Engineer: The target is ADP-ribosyl-(dinitrogen reductase) hydrolase from Acinetobacter: MTCDEPDLEFHFSTQILQKLDEKHGVTIEEVYEAFDNSDGRTLIDTREKHKSNPPTEWFISQTRKGRSLKICYVFDPDTNTIFVKTAYEPNQEEVRIFNKYA

The starting nanobody, numbered sequentially along its chain, is: EVQLVESGGGLVQPGGSLRLSCAASGFTFDGYTMYWVRQAPGKGLEWVATIYGPRGDKYYVDSVKGRFTISRDNAKKSLYLQMNSLRAEDTAVYYCARIGKVRRSSSSGRLYKLYRGQGTLVTVSS

This is the structural model for those sequences.
Amino acid sequence: MTCDEPDLEFHFSTQILQKLDEKHGVTIEEVYEAFDNSDGRTLIDTREKHKSNPPTEWFISQTRKGRSLKICYVFDPDTNTIFVKTAYEPNQEEVRIFNKYA
Amino acid sequence: EVQLVESGGGLVQPGGSLRLSCAASGFTFDGYTMYWVRQAPGKGLEWVATIYGPRGDKYYVDSVKGRFTISRDNAKKSLYLQMNSLRAEDTAVYYCARIGKVRRSSSSGRLYKLYRGQGTLVTVSS
Repeated sequence: MTCDEPDLEFHFSTQILQKLDEKHGVTIEEVYEAFDNSDGRTLIDTREKHKSNPPTEWFISQTRKGRSLKICYVFDPDTNTIFVKTAYEPNQEEVRIFNKYA
Repeated sequence: EVQLVESGGGLVQPGGSLRLSCAASGFTFDGYTMYWVRQAPGKGLEWVATIYGPRGDKYYVDSVKGRFTISRDNAKKSLYLQMNSLRAEDTAVYYCARIGKVRRSSSSGRLYKLYRGQGTLVTVSS
């Protein structure tokens, strides 16, 4: 365990895949590109407080084509898995908050 | 290179206290969410606490709430876990950790990993 560090898994539930496609027009590839382009800084999603699980984190990054995306996820260290909760184009307030506080 | 080095573990009686430290280097510490995780003998890795971003919001697993406090000192690039009212079930190797990208020269190297140190052993025993 201490000498080997397996890769993190990314999980997209069926409901999340449908939401990304139908509501936001975001592909899984764009989500991966946004993660790849991120420097790893995140903020907490203030809409989800007092959960027993680790809280939802979010960041803003860009796809390879330059599309700005806000990605929301929960990291579960117990299963070594990133559970993607949503991804969509951020509004200006979200961009300002991320740039100011992250 | 990213390095995380835990210290401060030891043998303590139930009800006692310990303060764990984690020295970080090789990255811009201030912006990264940091974790404490632990592994008890014969068990898997368990999340203990998270300290988020520059604001320092803190979250804990239910079993340690009110007893453990995560904190950071950005100037010293250090993460801490203050453990009070220790119980036998807190016995474990404790790791500080961060999520990071694995950078490779090939396209297949764009993966995320949990970076952690070698850990520090906490034993709570009468």

Analyst: Every structure and binding effect discussed here is a computational prediction, not a measurement.

Engineer: What does K113F, in the binder's CDR3, do?

Analyst: The candidate is predicted to bind much more weakly than the starting design. K113 hydrogen-bonds to the backbone of target E5, in an acidic loop. Phenylalanine offers neither a side-chain donor nor a positive charge, which may explain the loss, though the mutant has no reliable modelled position on the target.

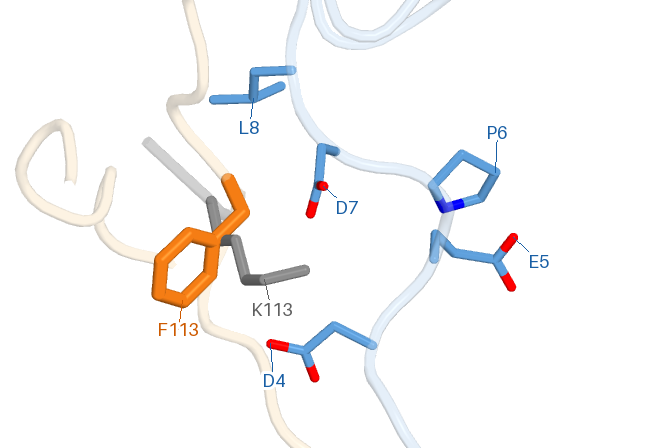
K113F beside target D4 through L8, with the old side chain in gray, the new one in orange and target residues in blue. Dashes in these pictures mark polar contacts in a single prediction; the text follows the consensus of the predictions, so the two can differ.

Engineer: How about I99E, also in CDR3?

Analyst: Predicted binding is greatly reduced. I99 rests against target L8 and F75, both hydrophobic. Where the glutamate would sit is uncertain, but burying a charge among those side chains would probably cost it favorable interactions with water and give little back.

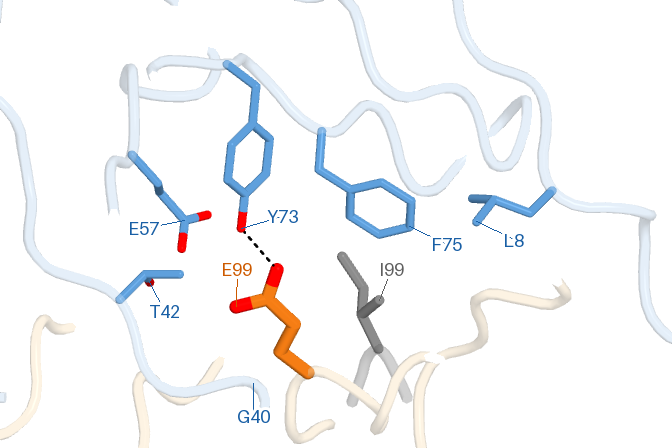
I99E with target L8, T42, E57, Y73 and F75.

Engineer: And L111K, further along that loop?

Analyst: Predicted binding is essentially unchanged. L111 lies against target D7, and although lysine could in principle pair with that aspartate, it only grazes it. Binder Y35 adds packing against target E57 without an overall benefit, so the starting design stays.

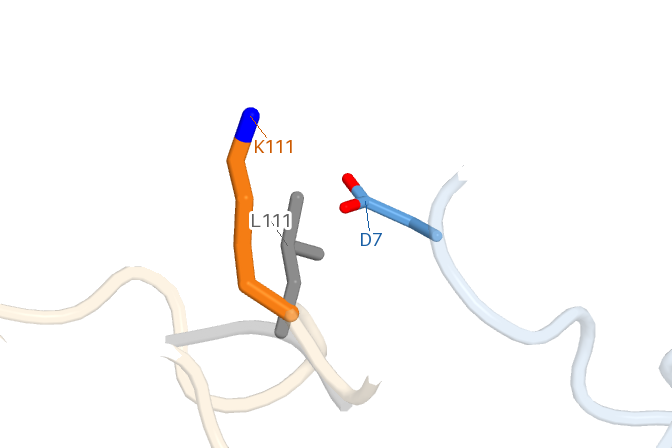
L111K next to target D7.

Engineer: What happens with an aromatic residue in CDR3, I99F?

Analyst: This candidate is predicted to bind far more weakly, and no dependable arrangement of the complex emerges. Phenylalanine is hydrophobic like isoleucine, so that property alone seems insufficient beside target L8 and F75. Together with I99E, this suggests the site needs both nonpolar chemistry and a compact shape.

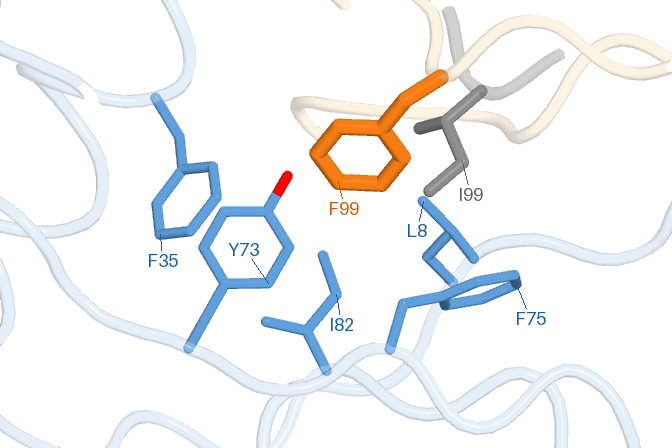
I99F with target L8, F35, Y73, F75 and I82.

Engineer: In CDR2, how does Y52W fare?

Analyst: It is predicted to bind about as tightly as the starting design. Y52 contacts target I44. Tryptophan keeps that contact, reaches target L43 and hydrogen-bonds to the backbone of target T42. Binder I99 also picks up target Y73, but binder T33 loses its hydrogen bond to T42. The gains and the loss may cancel, and the mutation is not kept.

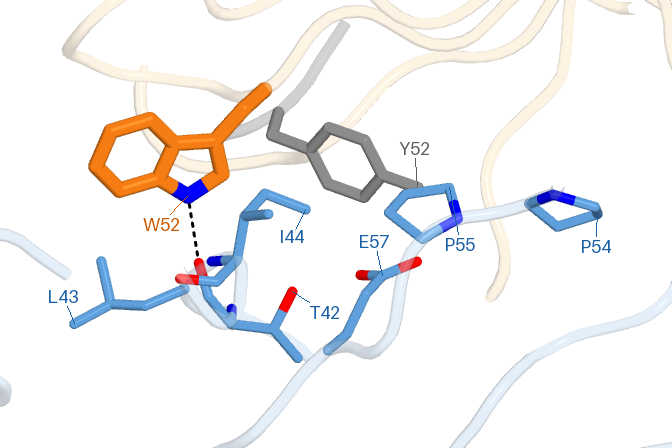
Y52W with target T42, L43, I44 and E57.

Engineer: What about T33S in CDR1?

Analyst: There is no appreciable change in predicted binding. T33 hydrogen-bonds to target T42, whereas serine, which keeps the hydroxyl but lacks the methyl group, only brushes target T42 and E57. That hydrogen bond appears to contribute little in this design. Threonine stays.

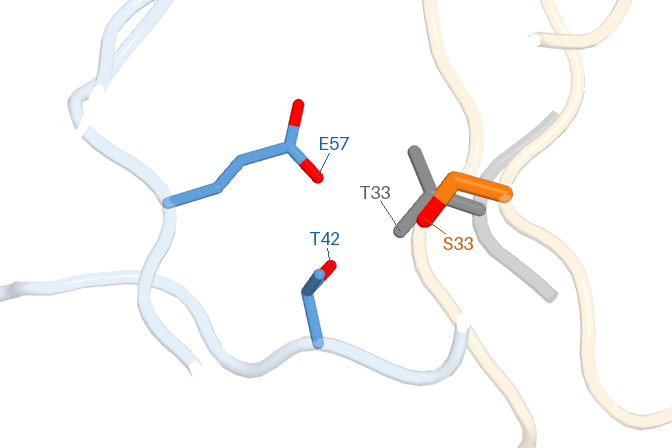
T33S beside target T42 and E57.

Engineer: What is the effect of Y115K, at the end of CDR3?

Analyst: Predicted binding is sharply reduced. Y115 has no consistent contact with the target, and the mutant cannot be placed with confidence, so contacts don't explain this. The tyrosine might support the loop's shape, but that is conjecture.

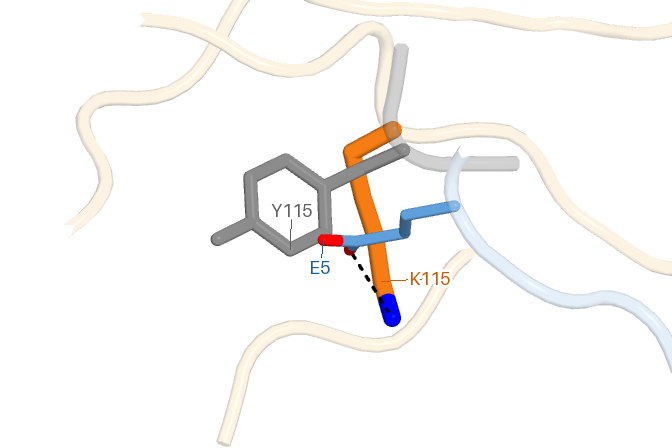
Y115K with target E5.

Engineer: How does R110H in CDR3 compare?

Analyst: Its predicted binding is about level with the start. R110 leans on target D36, while histidine makes only glancing contact with target D7. New packing appears elsewhere, with binder T50, I99 and Y112 meeting target P55, Y73 and I82, respectively. These additions bring no net advantage, and the mutation is set aside.

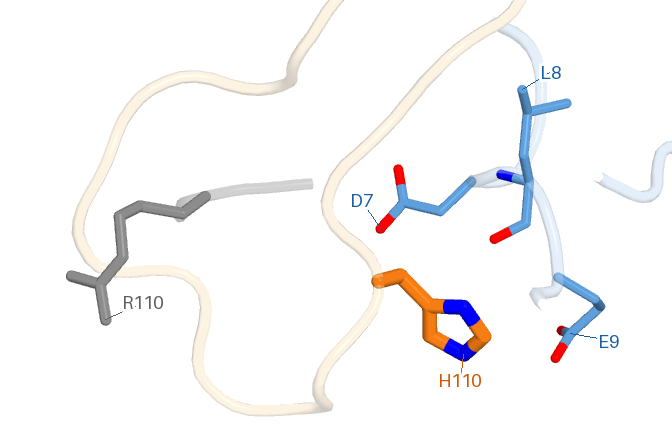
R110H with target D7, L8 and E9, the old binder superimposed on the new pose.

Engineer: And K101L in the same loop?

Analyst: The candidate is predicted to bind more weakly. K101 lies along target D36 and hydrogen-bonds to the backbones of target D36 and S38. Leucine hardly reaches D36 and has no side-chain donor. Backbone carbonyls near a helix end are often free to accept hydrogen bonds, which probably makes lysine the better match.

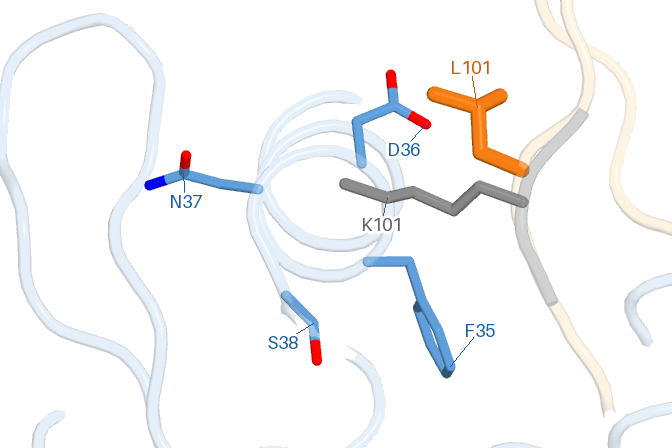
K101L beside target F35, D36, N37 and S38.

Engineer: What does Y112H do in CDR3?

Analyst: It reduces predicted binding. Y112 nestles against target L8, F10 and F35, hydrogen-bonds to the F35 backbone, and pairs its own backbone with that of L8. The histidine's contacts are uncertain because the complex is not confidently modelled. Its smaller, more polar ring plausibly covers this hydrophobic patch less well and lacks the reach of the tyrosine hydroxyl.

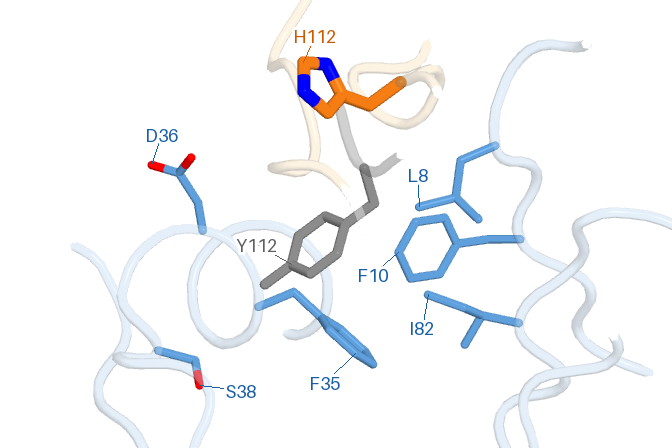
Y112H with target L8, F10, F35 and I82.

Engineer: Back in CDR2, what about R55M?

Analyst: Predicted binding stays about the same. R55 contacts target Y101, and methionine finds no lasting partner. Meanwhile, binder K113 gains a salt bridge to target D4. Either the arginine contact matters little or the new bridge offsets its loss. The starting sequence remains the best design so far.

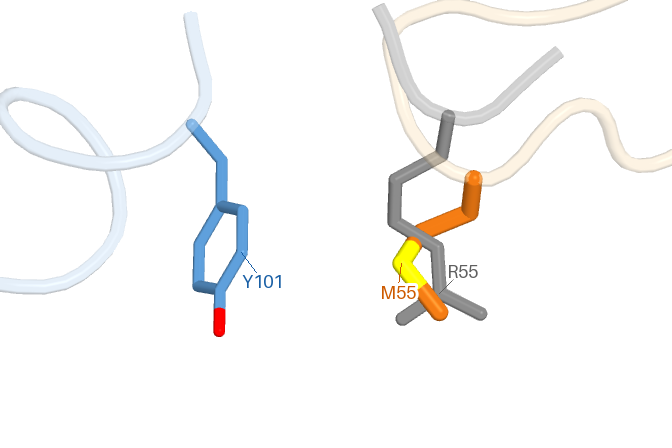
R55M near target Y101.

Engineer: How does Y52F in CDR2 turn out?

Analyst: It is predicted to bind much more tightly and becomes the best design so far. Where tyrosine contacts target I44, phenylalanine fits against L43, I44 and E57. Elsewhere, binder framework residue L45 gains a backbone hydrogen bond with target D78, binder I99 meets target Y73, and binder R110 forms a salt bridge with target E29.

Removing the hydroxyl may let the ring settle closer and the whole binder seat better. Since tryptophan gives no gain, the site seems to favor a modest ring without a polar group.

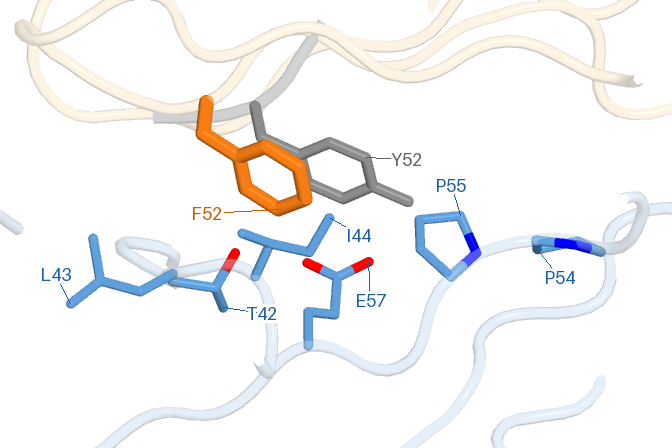
Y52F with target T42, L43, I44 and E57.

Engineer: With F52 carried forward, what does R104L in CDR3 do?

Analyst: It leaves predicted binding roughly unchanged. In the best design so far, R104 forms a salt bridge with target D36, while leucine makes no persistent contact. The bridge from binder R110 to target E29 also disappears, and binder F52 gains contact with target T42. These charge pairs seem dispensable, perhaps because water competes for them. R104 is retained.

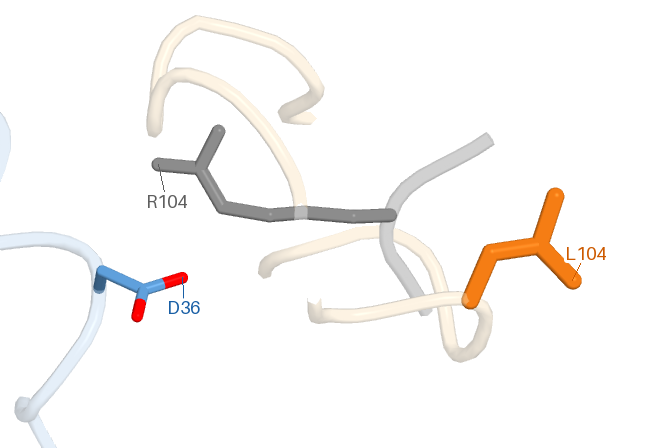
R104L near target D36.

Engineer: And R110L, in that same loop?

Analyst: Predicted binding is improved, so L110 joins F52 in the best design so far. Arginine bridges to target E29 and touches target Y32. Leucine gives up the bridge and packs against target F10, Y32, F35 and D36. This largely aromatic surface probably suits an aliphatic side chain better than the more polar arginine or histidine, although the histidine candidate lacks F52. Binder F52 and P54 also gain contact with target T42 and A102, respectively, while binder Y32 loses its hydrogen bond to the target D39 backbone.

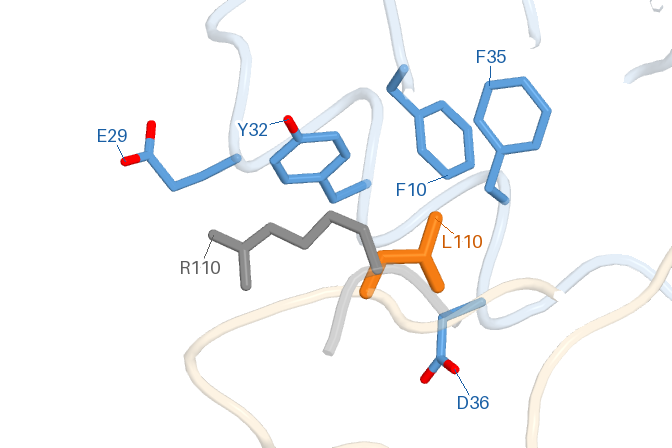
R110L with target F10, E29, Y32, F35 and D36.

Engineer: What comes of P54I in the binder's CDR2?

Analyst: The candidate is predicted to bind more tightly, and I54 is carried forward too. Proline touches target A102. Isoleucine contacts both Y101 and A102, and its backbone hydrogen-bonds to that of Y101. Its binder neighbors gain backbone pairings as well, G53 with target T42 and R55 with target Y101. Proline lacks an amide hydrogen and restricts the chain's geometry, so the benefit may come from freeing the backbone as much as from the new side chain.

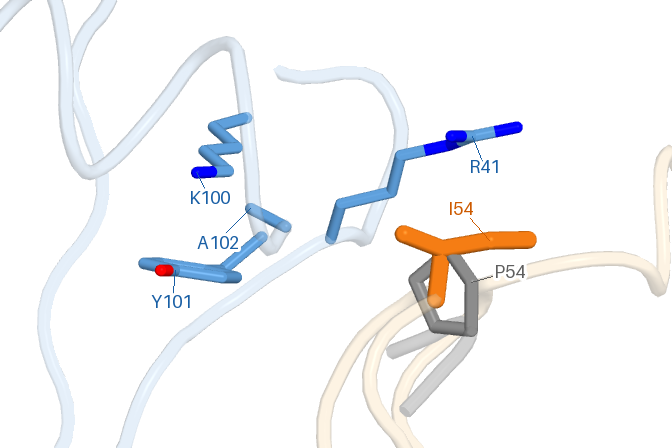
Binder P54I with target R41, K100, Y101 and A102.

Engineer: On that design, how does T33K in CDR1 fare?

Analyst: Predicted binding is greatly reduced, so threonine stays. In this design, T33 pairs its backbone with target G40 and hydrogen-bonds to both the backbone and side chain of target T42. Lysine hydrogen-bonds to target T42 and Y73 and forms a salt bridge with E57. Binder Y32 and K101 also gain bonds to the backbones of target D39 and S38.

However, the G40 pairing is lost, along with the backbone bonds from binder L45, G53 and I54 to target D78, T42 and Y101. Given that serine is tolerated in the starting design, the likely problem is length: lysine may find its partners only by displacing the surrounding interface.

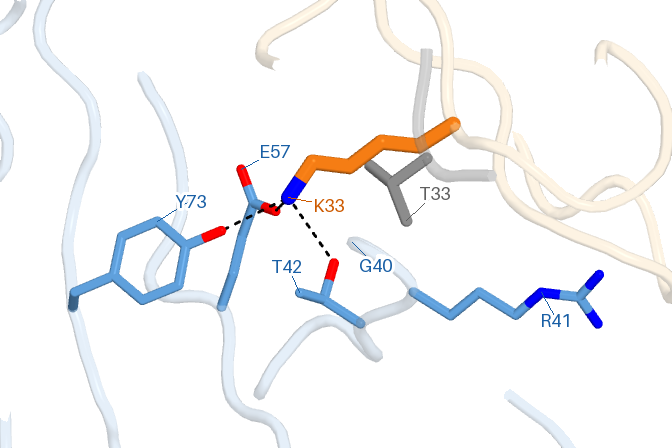
T33K with target G40, R41, T42, E57 and Y73.

Engineer: What about L114I in CDR3?

Analyst: Predicted binding is effectively the same, and leucine is kept. Both isomers rest against target F75, so this hydrophobic contact appears to tolerate a shift in branching.

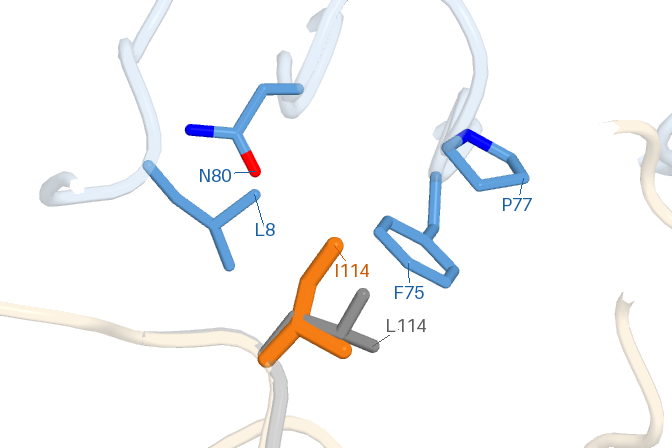
L114I with target L8, F75, P77 and N80.

Engineer: And R103K, also in CDR3?

Analyst: It is predicted to bind about as well as the best design so far and is not adopted. Neither side chain engages the target consistently, and the positive charge is preserved, which fits a neutral outcome.

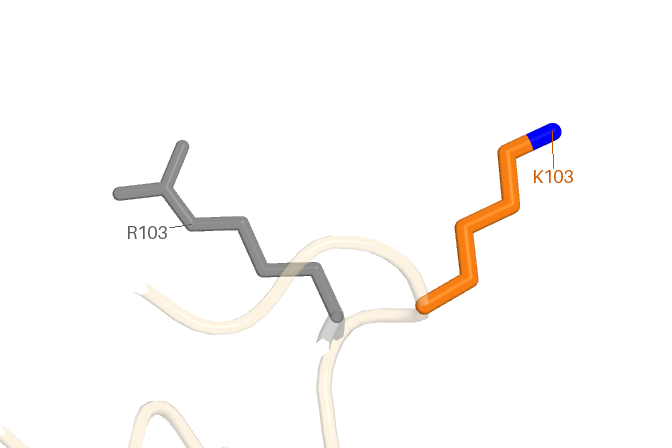
R103K, with no target residue close enough to be drawn.

Engineer: Which design is best overall?

Analyst: The one carrying Y52F, P54I and R110L, which is predicted to bind much more tightly than the start and has a confidently modelled interface. Its sequence is: EVQLVESGGGLVQPGGSLRLSCAASGFTFDGYTMYWVRQAPGKGLEWVATIFGIRGDKYYVDSVKGRFTISRDNAKKSLYLQMNSLRAEDTAVYYCARIGKVRRSSSSGLLYKLYRGQGTLVTVSS

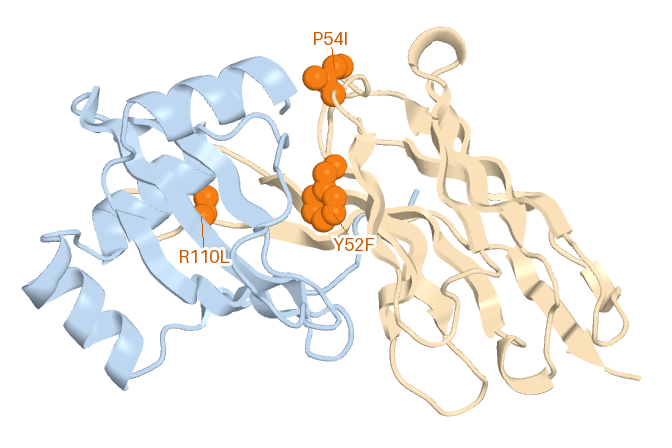
The whole final complex, with the target in pale blue, the binder in pale orange and the side chains from Y52F, P54I and R110L as orange spheres.

Engineer: What does this target want from a binder?

Analyst: The predictions favor well-fitted nonpolar side chains supported by backbone hydrogen bonds. In CDR2, that means phenylalanine at 52 against target L43 and I44, and isoleucine at 54, with a backbone able to pair with target Y101. In CDR3, they favor compact isoleucine at 99 against target L8 and F75, leucine at 110 on target F10, Y32 and F35, tyrosine at 112 beside it, and leucine or isoleucine at 114.

Among the binder's polar positions, they favor lysines at 101 and 113, which donate hydrogen bonds to the target backbone, and a small residue such as threonine at 33. They disfavor glutamate or a bulky ring at 99, a long charged side chain at 33, hydrophobic replacements for those lysines, histidine at 112, and lysine in place of Y115 despite its lack of steady contact. A new salt bridge is no guarantee of better predicted binding, especially when it comes at the expense of backbone pairing.